The starting design was a 112-residue nanobody set against a helical surface of the nrfFG subunit of the formate-dependent nitrite reductase complex from Pasteurellaceae. The reported gains, losses and neutral effects are all computational estimates, and the structures are likewise computed rather than measured.

Target sequence: MRSSKNKLRTDPNNAETWLQLGEAYVQNNEFDSALVAYSNAEKLSGSKPNILGLAATALYYQAGQQMTPKVEQLLNEALAKDKNEVSSLSLLATIALENRQYQQAGMYLQQLLDSGNAAVDRRSVIQRMKMLDFLQRGKKGQNP

Starting nanobody, numbered sequentially like the target: EVQLVESGGGLVQAGGSLRLSCVASGINIYDEFMAWYRQPPGNERDWVATIYVGIIVYADSVKGRFTVSRDNAKNTLYLQMNSLEPEDTATYYCWDEGNDIWGQGTLVTVSS

Computed backbone of the complex, before any changes:
């Protein structure tokens, strides 16, 4: 058994494992549980930029994909502490794409790539850049 | 190897609803950049919606009426079409950007 839940049963004082569990909850649309996991990580390691960005992301989706004042506050705090914070830039790129703000989305995606941060999922960023380019070119697929 | 198969098309009255399916094989659709297109009779293929993971963008003509979703366990992309209009009559295709693969299409006819 390799689940983050099992590791936390034997060592509940592991902030990294709480973060992994929170991310798994977000992937399953369990945002309340994700926020609890991130709160536990914060209690153990402090309000680090990556925790703030992860919490902002969970809150954004919990609110029905809304930039609430709390989401904005967390993003501003995370980026003030680390201008290249991965979860925060990823969320801002997603929001920009959803709102068809293509120049702004491109800026965030490029900043993620240029950061050199190992936490960046470069394949995901490249795919979102392809989506951005596709939407800017008038949404024409290859005609037969 | 990679195949996309659309289904769920048919004849429906204006104001009605249909759900289209696109079943994929040879790829995992979870993190694929995919799209729905439609081709009205005698016309070019028109873009309907694009999806990557949780990011979905719709054409203005269908926004609010159509919803894209995914079932990862069934490796299936869906297009829920509500409040259908005669102008929605077309053959509907799913497309996978990564492999540049199209399905064979499914015909939707909206009668009024």
């Amino acid at each position: 058994m390799r689940s983050s839940k099992n590791k936390l049963r034997t060592d509940p004082n592991n902030a990294e494992t709480w973060l992994q569990l929170g991310e798994a909850y977000v992937q399953n649309n369990e945002f309340d549980s994700a926020l609890v996991a991130y709160s536990n990580a914060e209690k153990l390691s402090g309000s680090k930029p990556n925790i703030l960005g992860l919490a902002a992301t969970a809150l954004y989706y919990q609110a029905g994909q809304q930039m609430t004042p709390k989401v904005e506050q967390l993003l501003n705090e995370a980026l003030a502490k680390d201008k290249n914070e991965v979860s925060s830039l990823s969320l801002l790129a997603t929001i920009a794409l959803e709102n068809r703000q293509y120049q702004q989305a491109g800026m965030y995606l490029q900043q993620l790539l240029d950061s050199g941060n190992a936490a960046v999922d470069r394949r995901s960023v490249i795919q979102r850049m392809k989506m951005l380019d596709f939407l800017q070119r008038g949404k024409k697929g290859q005609n037969p | 190897e990679v195949q996309l198969v659309e289904s769920g098309g048919g004849l429906v009255q204006a104001g009605g609803s249909l759900r289209l399916s696109c079943v994929a094989s040879g790829i995992n659709i979870y993190d694929e950049f995919m799209a729905w297109y439609r081709q009205p009779p005698g016309n070019e293929r028109d873009w309907v919606a694009t999806i990557y993971v949780g990011i979905i963008v719709y054409a203005d003509s269908v926004k609010g009426r159509f919803t894209v979703s995914r079932d990862n366990a069934k490796n299936t992309l869906y297009l829920q079409m509500n409040s259908l209009e005669p102008e929605d009559t077309a053959t509907y295709y799913c497309w996978d950007e990564g492999n540049d693969i199209w399905g064979q299409g499914t015909l939707v006819t909206v009668s009024s």

The nanobody's Phe33, Tyr37, Trp47 and Thr50 gathered around the target's Met131 and Phe134, while CDR2 reached across to Thr94, Leu97 and Arg128. Binder Asp60 and Glu97 formed salt bridges with target Arg100 and Lys130, respectively.

The first step, Gly54→Leu in CDR2, was expected to help greatly. Glycine had only grazed the target's Glu98, whereas leucine lay against target Tyr61 and made a backbone hydrogen bond to it. Covering an aromatic ring with a hydrophobic side chain probably contributed to the gain. This design became the reference, the best so far and the base for further mutations.

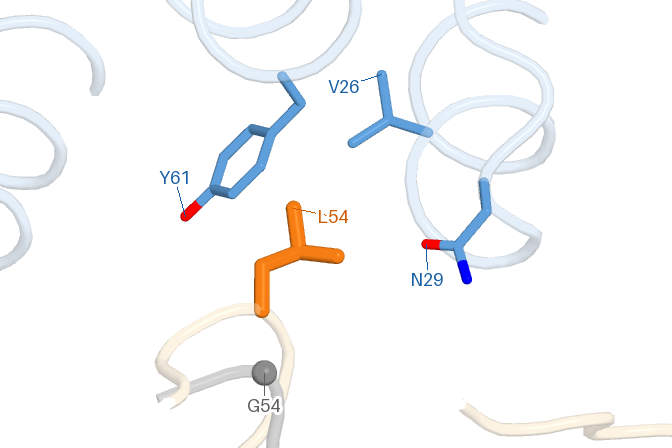
Gly54→Leu near target Val26, Asn29 and Tyr61, with the old side chain gray, the new one orange and target residues blue. In every panel, a dashed line is a polar contact in that particular model; the text follows the consensus of the predictions, so the two can differ.

Tyr30→Ser + Tyr52→His + Val57→Leu + Tyr58→Leu was expected to hurt badly, and no reliable binding arrangement emerged. In the reference, CDR1's Tyr30 touched target Gln27, while the CDR2 residues met Ser124, Gln127, Arg128, Leu135 and Arg100. With so much disturbed at once, no single mutation could be blamed.

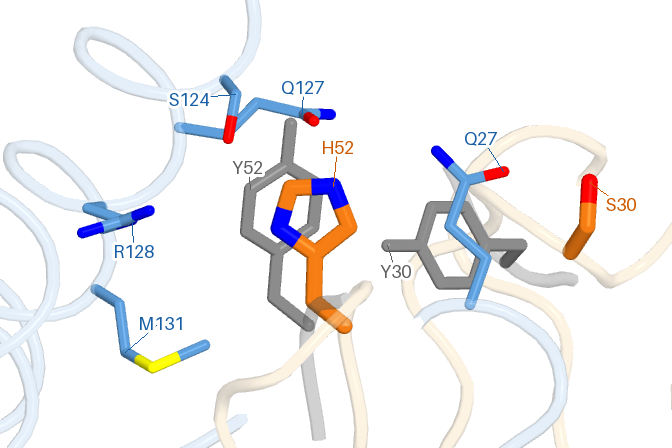
Tyr52→His and Tyr30→Ser, with target Gln27, Ser124, Gln127 and Arg128.

Next, Val53→Glu + Gly98→Asn was expected to help, and became the reference. Neither position had held a steady contact. Now Glu53 in CDR2 formed a salt bridge with target Arg128 and hydrogen-bonded to Ser124, which lost its bond to binder Tyr52. Asn98 in CDR3 hydrogen-bonded to target Gln127. These polar pairings apparently outweighed Glu53's closeness to the target's negative Asp121.

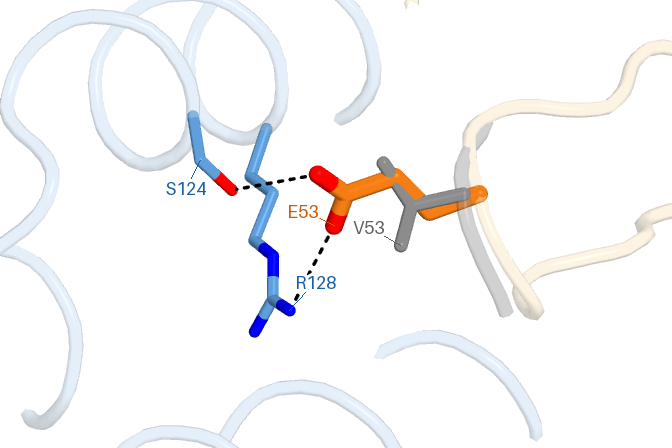
Val53→Glu beside target Ser124 and Arg128.

Tyr52→Val + Glu97→Tyr was also expected to help and was carried forward. The smaller CDR2 side chain gave up target Ser124 and Arg128, kept Gln127 and reached Met131. In CDR3, Glu97 had by now been only brushing target Lys130, and tyrosine settled against both that lysine and Phe134. Binder Asp31 also gained a backbone hydrogen bond to target Gln127. Closer nonpolar packing may explain the pair's benefit.

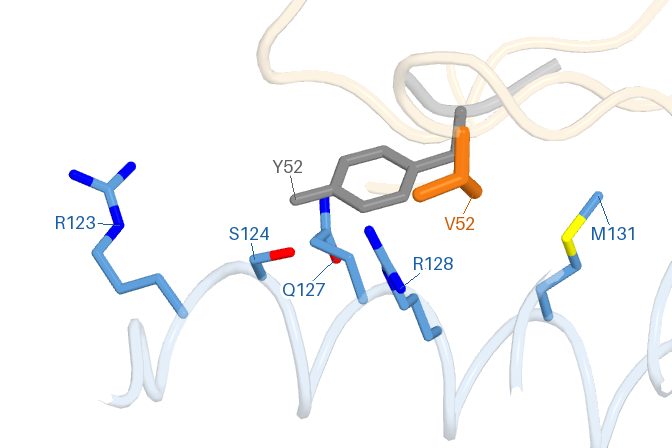
Tyr52→Val among target Ser124, Gln127, Arg128 and Met131.

The following step, Asn28→Thr + Ile55→Thr + Asn98→Asp + Asn99→Arg, was expected to help, giving a new reference. Thr55 in CDR2 kept most of isoleucine's packing and added a hydrogen bond to target Thr94. Asp98 retained the bond to target Gln127 while its charge paired with Lys130. Elsewhere, binder Glu32 gained a salt bridge to target Arg123 as Glu53 lost its own to Arg128. Positions 28 in CDR1 and 99 in CDR3 had no steady contact before or after, so the new polar pairings seemed the likelier cause.

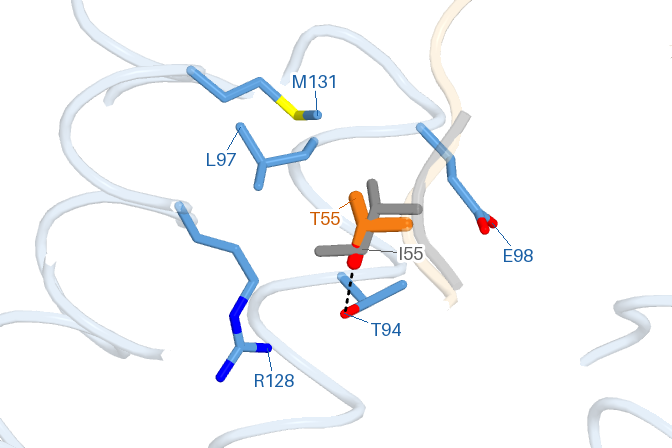
Ile55→Thr with target Thr94, Leu97, Arg128 and Met131.

Leu54→Val + Asp98→Tyr, in turn, was expected to hurt severely and was dropped. The shorter valine scarcely reached target Tyr61 and lost the backbone hydrogen bond. Tyrosine rested on target Gln127 and Lys130 but preserved neither the hydrogen bond nor the salt bridge. CDR1 shed contacts too, suggesting that the whole fit had loosened.

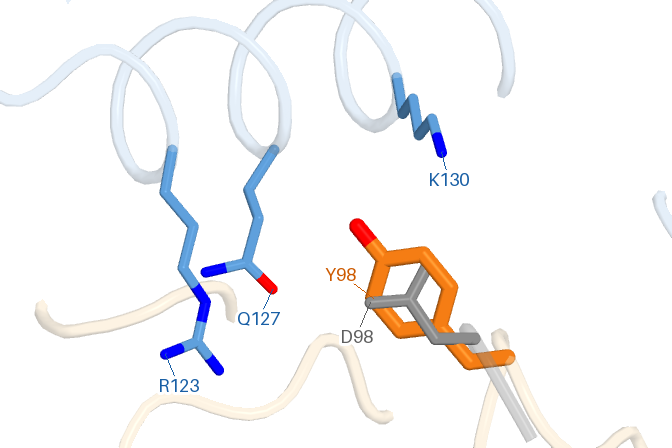
Asp98→Tyr near target Arg123, Gln127 and Lys130.

Val52→Ile + Val57→Asp was expected to hurt heavily, leaving no dependable model of the complex. Val52 had fitted against target Gln127, Arg128 and Met131, and Val57 against Leu97, Arg100 and Leu135. Placing a charge between leucines could be costly, although the bulkier isoleucine may share the blame. The reference stayed.

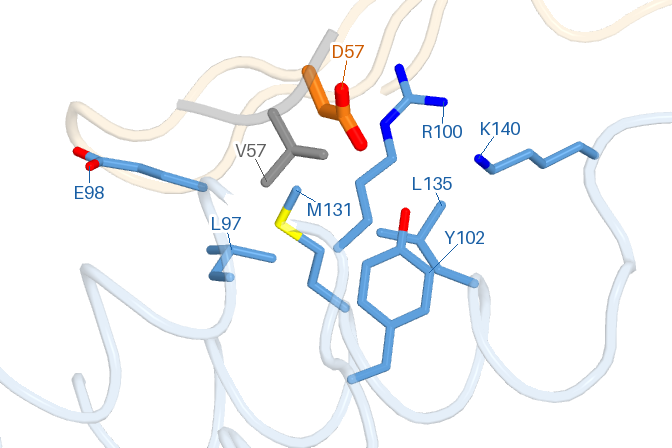
Val57→Asp with target Leu97, Arg100, Met131 and Leu135.

For Tyr30→Phe + Asp31→Pro + Phe33→His + Tyr97→Asp, the verdict was that it was expected to hurt a great deal. Positions 30, 31 and 97 lost all steady contact, including Asp31's salt bridge to target Arg123. The more polar His33 abandoned target Lys130, Met131 and Phe134 for Gln127. Proline may also have constrained CDR1 as the hydrophobic center was being stripped.

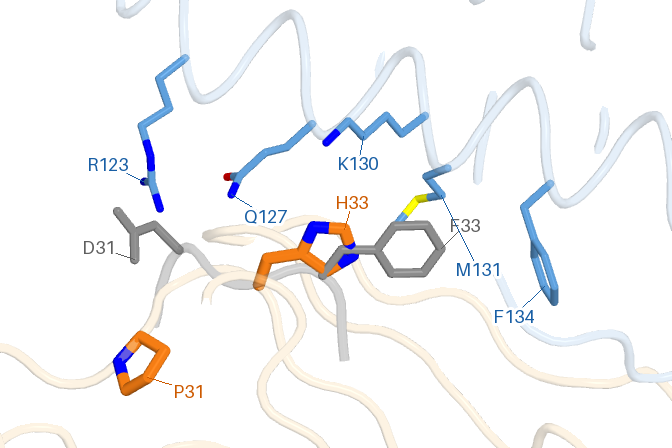
Phe33→His and Asp31→Pro, with target Arg123, Gln127, Met131 and Phe134.

Tyr30→Phe + Asp31→Asn was expected to make little difference, so the reference held. Phenylalanine still leaned on target Gln27. Asparagine lost the contacts with target Arg123 but kept the backbone bond to Gln127, and binder Tyr37 gained a hydrogen bond to target Gly141's backbone. Neither the tyrosine hydroxyl nor the aspartate charge appeared essential.

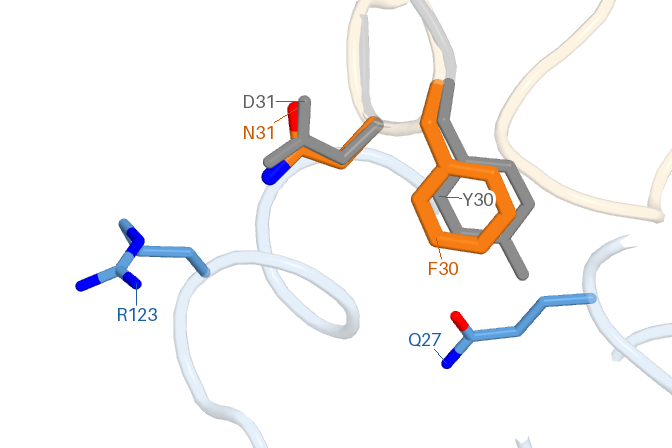
Asp31→Asn and Tyr30→Phe near target Gln27 and Arg123.

On its own, Tyr58→His was expected to be neutral and was not kept. This CDR2 position hydrogen-bonded to target Arg100 through the backbone before and after, which probably explains why swapping the ring mattered little.

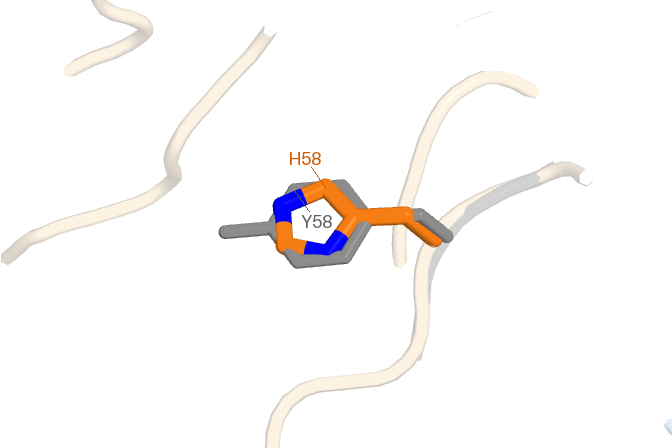
Tyr58→His, with no target residue close enough to draw.

Val52→Tyr + Thr55→Ile + Tyr97→Val + Arg99→Asn was expected to hurt and was set aside. Tyr52 traded target Met131 for Ser124, Ile55 could not hydrogen-bond to Thr94, and Val97 no longer held Lys130. Position 99 still had no steady partner. Backbone bonds from binder Asp31 and Leu54 also vanished, hinting that the bulkier CDR2 residues had shifted the fit.

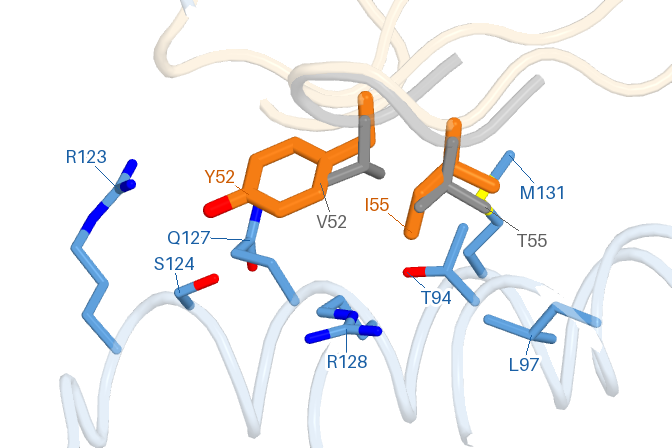
Thr55→Ile and Val52→Tyr with target Thr94, Leu97, Ser124 and Met131.

The combination Thr50→Phe + Leu54→Ile + Trp95→Leu + Asp98→His was expected to hurt as well. In CDR2, Phe50 spread from target Phe134 onto Met131 and Leu135, and Ile54 kept its hold on Tyr61 while adding Val26. In CDR3, however, Leu95 lost tryptophan's contact with target Phe134, and His98 merely rested on Lys130 without aspartate's polar bonds. Binder Phe33 also left Phe134. The extra packing apparently could not offset these losses.

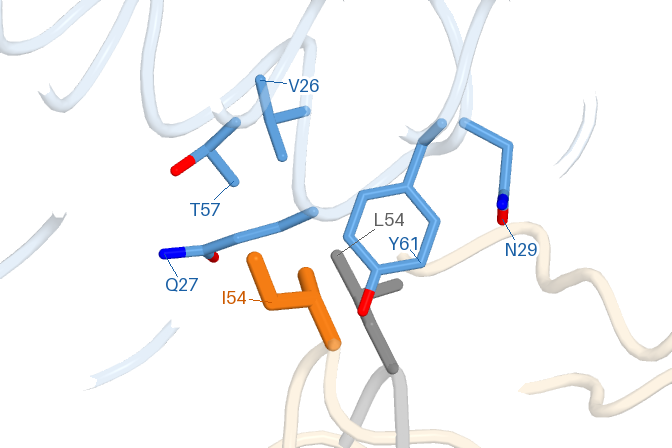
Leu54→Ile near target Val26, Asn29 and Tyr61.

With Phe33→Trp + Thr55→Ile, the change was expected to hurt sharply. The larger ring kept target Lys130 and Met131 but exchanged Phe134 for Pro144. Isoleucine lost the hydrogen bond to target Thr94 and the packing on Leu97 and Met131. Binder Asp31's salt bridge disappeared too, so the added bulk may have displaced CDR1.

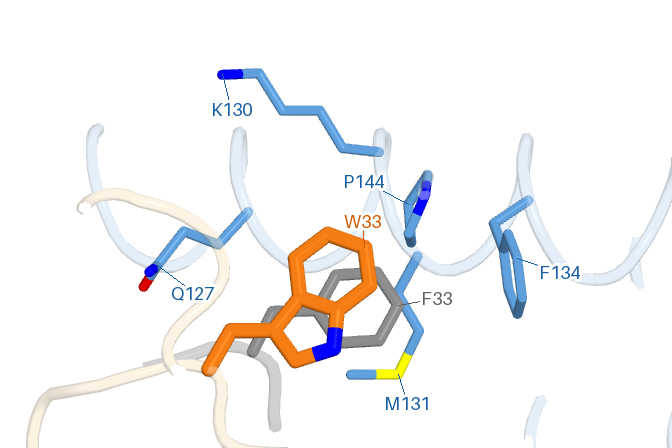
Phe33→Trp with target Lys130, Met131, Phe134 and Pro144.

Tyr30→Trp + Asp31→Gln was expected neither to help nor to hurt, and the reference remained. Tryptophan still covered target Gln27. Glutamine gave up the salt bridge to target Arg123 but stayed against it, kept the backbone bond to Gln127 and hydrogen-bonded to Asp121. This stretch of CDR1 again looked tolerant of aromatic and polar swaps.

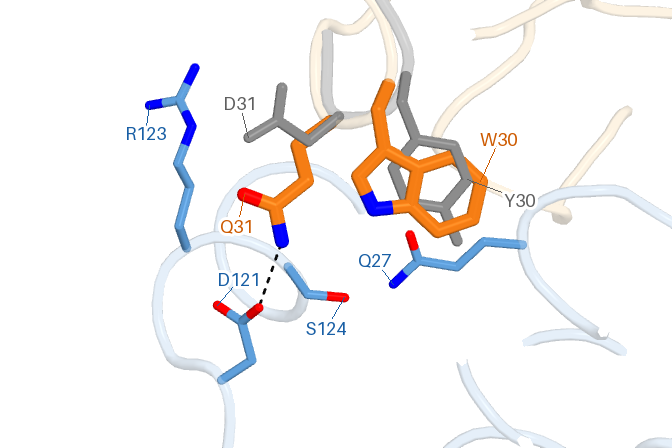
Asp31→Gln and Tyr30→Trp near target Gln27, Asp121 and Arg123.

Phe33→Asp + Leu54→Gln + Tyr97→Pro + Asp98→Ser was expected to hurt greatly, and no trustworthy placement was found. It replaced the side chains that had packed against target Met131, Phe134, Tyr61 and Lys130, and removed the charge paired with that lysine. Losing these supports together probably left too little to orient the nanobody.

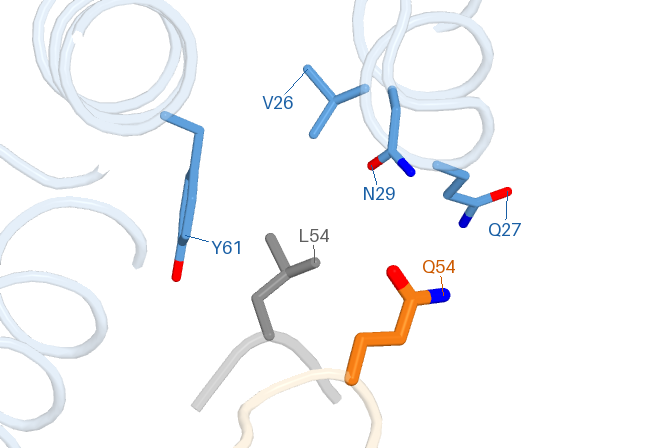
Leu54→Gln with target Val26, Gln27, Asn29 and Tyr61.

The best design overall was therefore the reference from the fifth step, carrying Asn28→Thr + Tyr52→Val + Val53→Glu + Gly54→Leu + Ile55→Thr + Glu97→Tyr + Gly98→Asp + Asn99→Arg. It was expected to be far better than the start, with a confidently predicted interface.

Final nanobody: EVQLVESGGGLVQAGGSLRLSCVASGITIYDEFMAWYRQPPGNERDWVATIVELTIVYADSVKGRFTVSRDNAKNTLYLQMNSLEPEDTATYYCWDYDRDIWGQGTLVTVSS

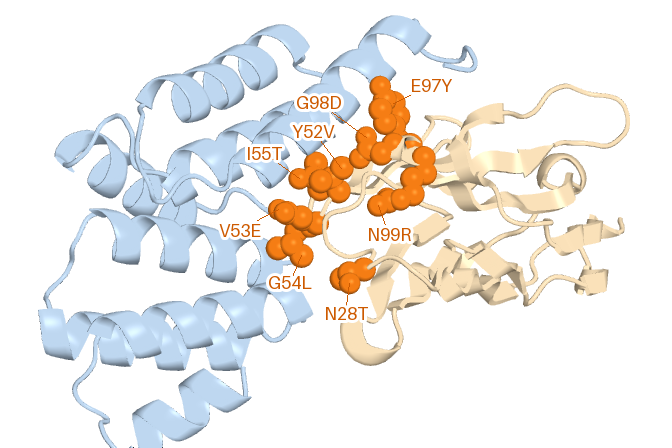
The whole final complex, with the target pale blue, the binder pale orange and side chains that differ from the start as orange spheres.

For this target, the predictions favor a hydrophobic center with polar partners around it. The binder's Phe33, Trp47 and Trp95 covered the target patch around Met131, Phe134 and Leu135, supported by compact valines at 52 and 57. Binder position 54 favored a hydrophobic side chain long enough to reach target Tyr61, and leucine there was the only gain traced to a single mutation.

On evidence from combined mutations, the predictions also favor binder Thr55 bonding to target Thr94, Glu53 bonding to Ser124, an aromatic ring at 97 against Lys130, and Asp98 engaging both Gln127 and Lys130. There was some freedom for aromatics at binder position 30, amides at 31 and histidine at 58. The changes to avoid, though each was seen only alongside others, were polar or oversized residues at 33, a charge at 57, extra bulk at 52 or 55, shortening 54 and giving up the polar bonds at 98.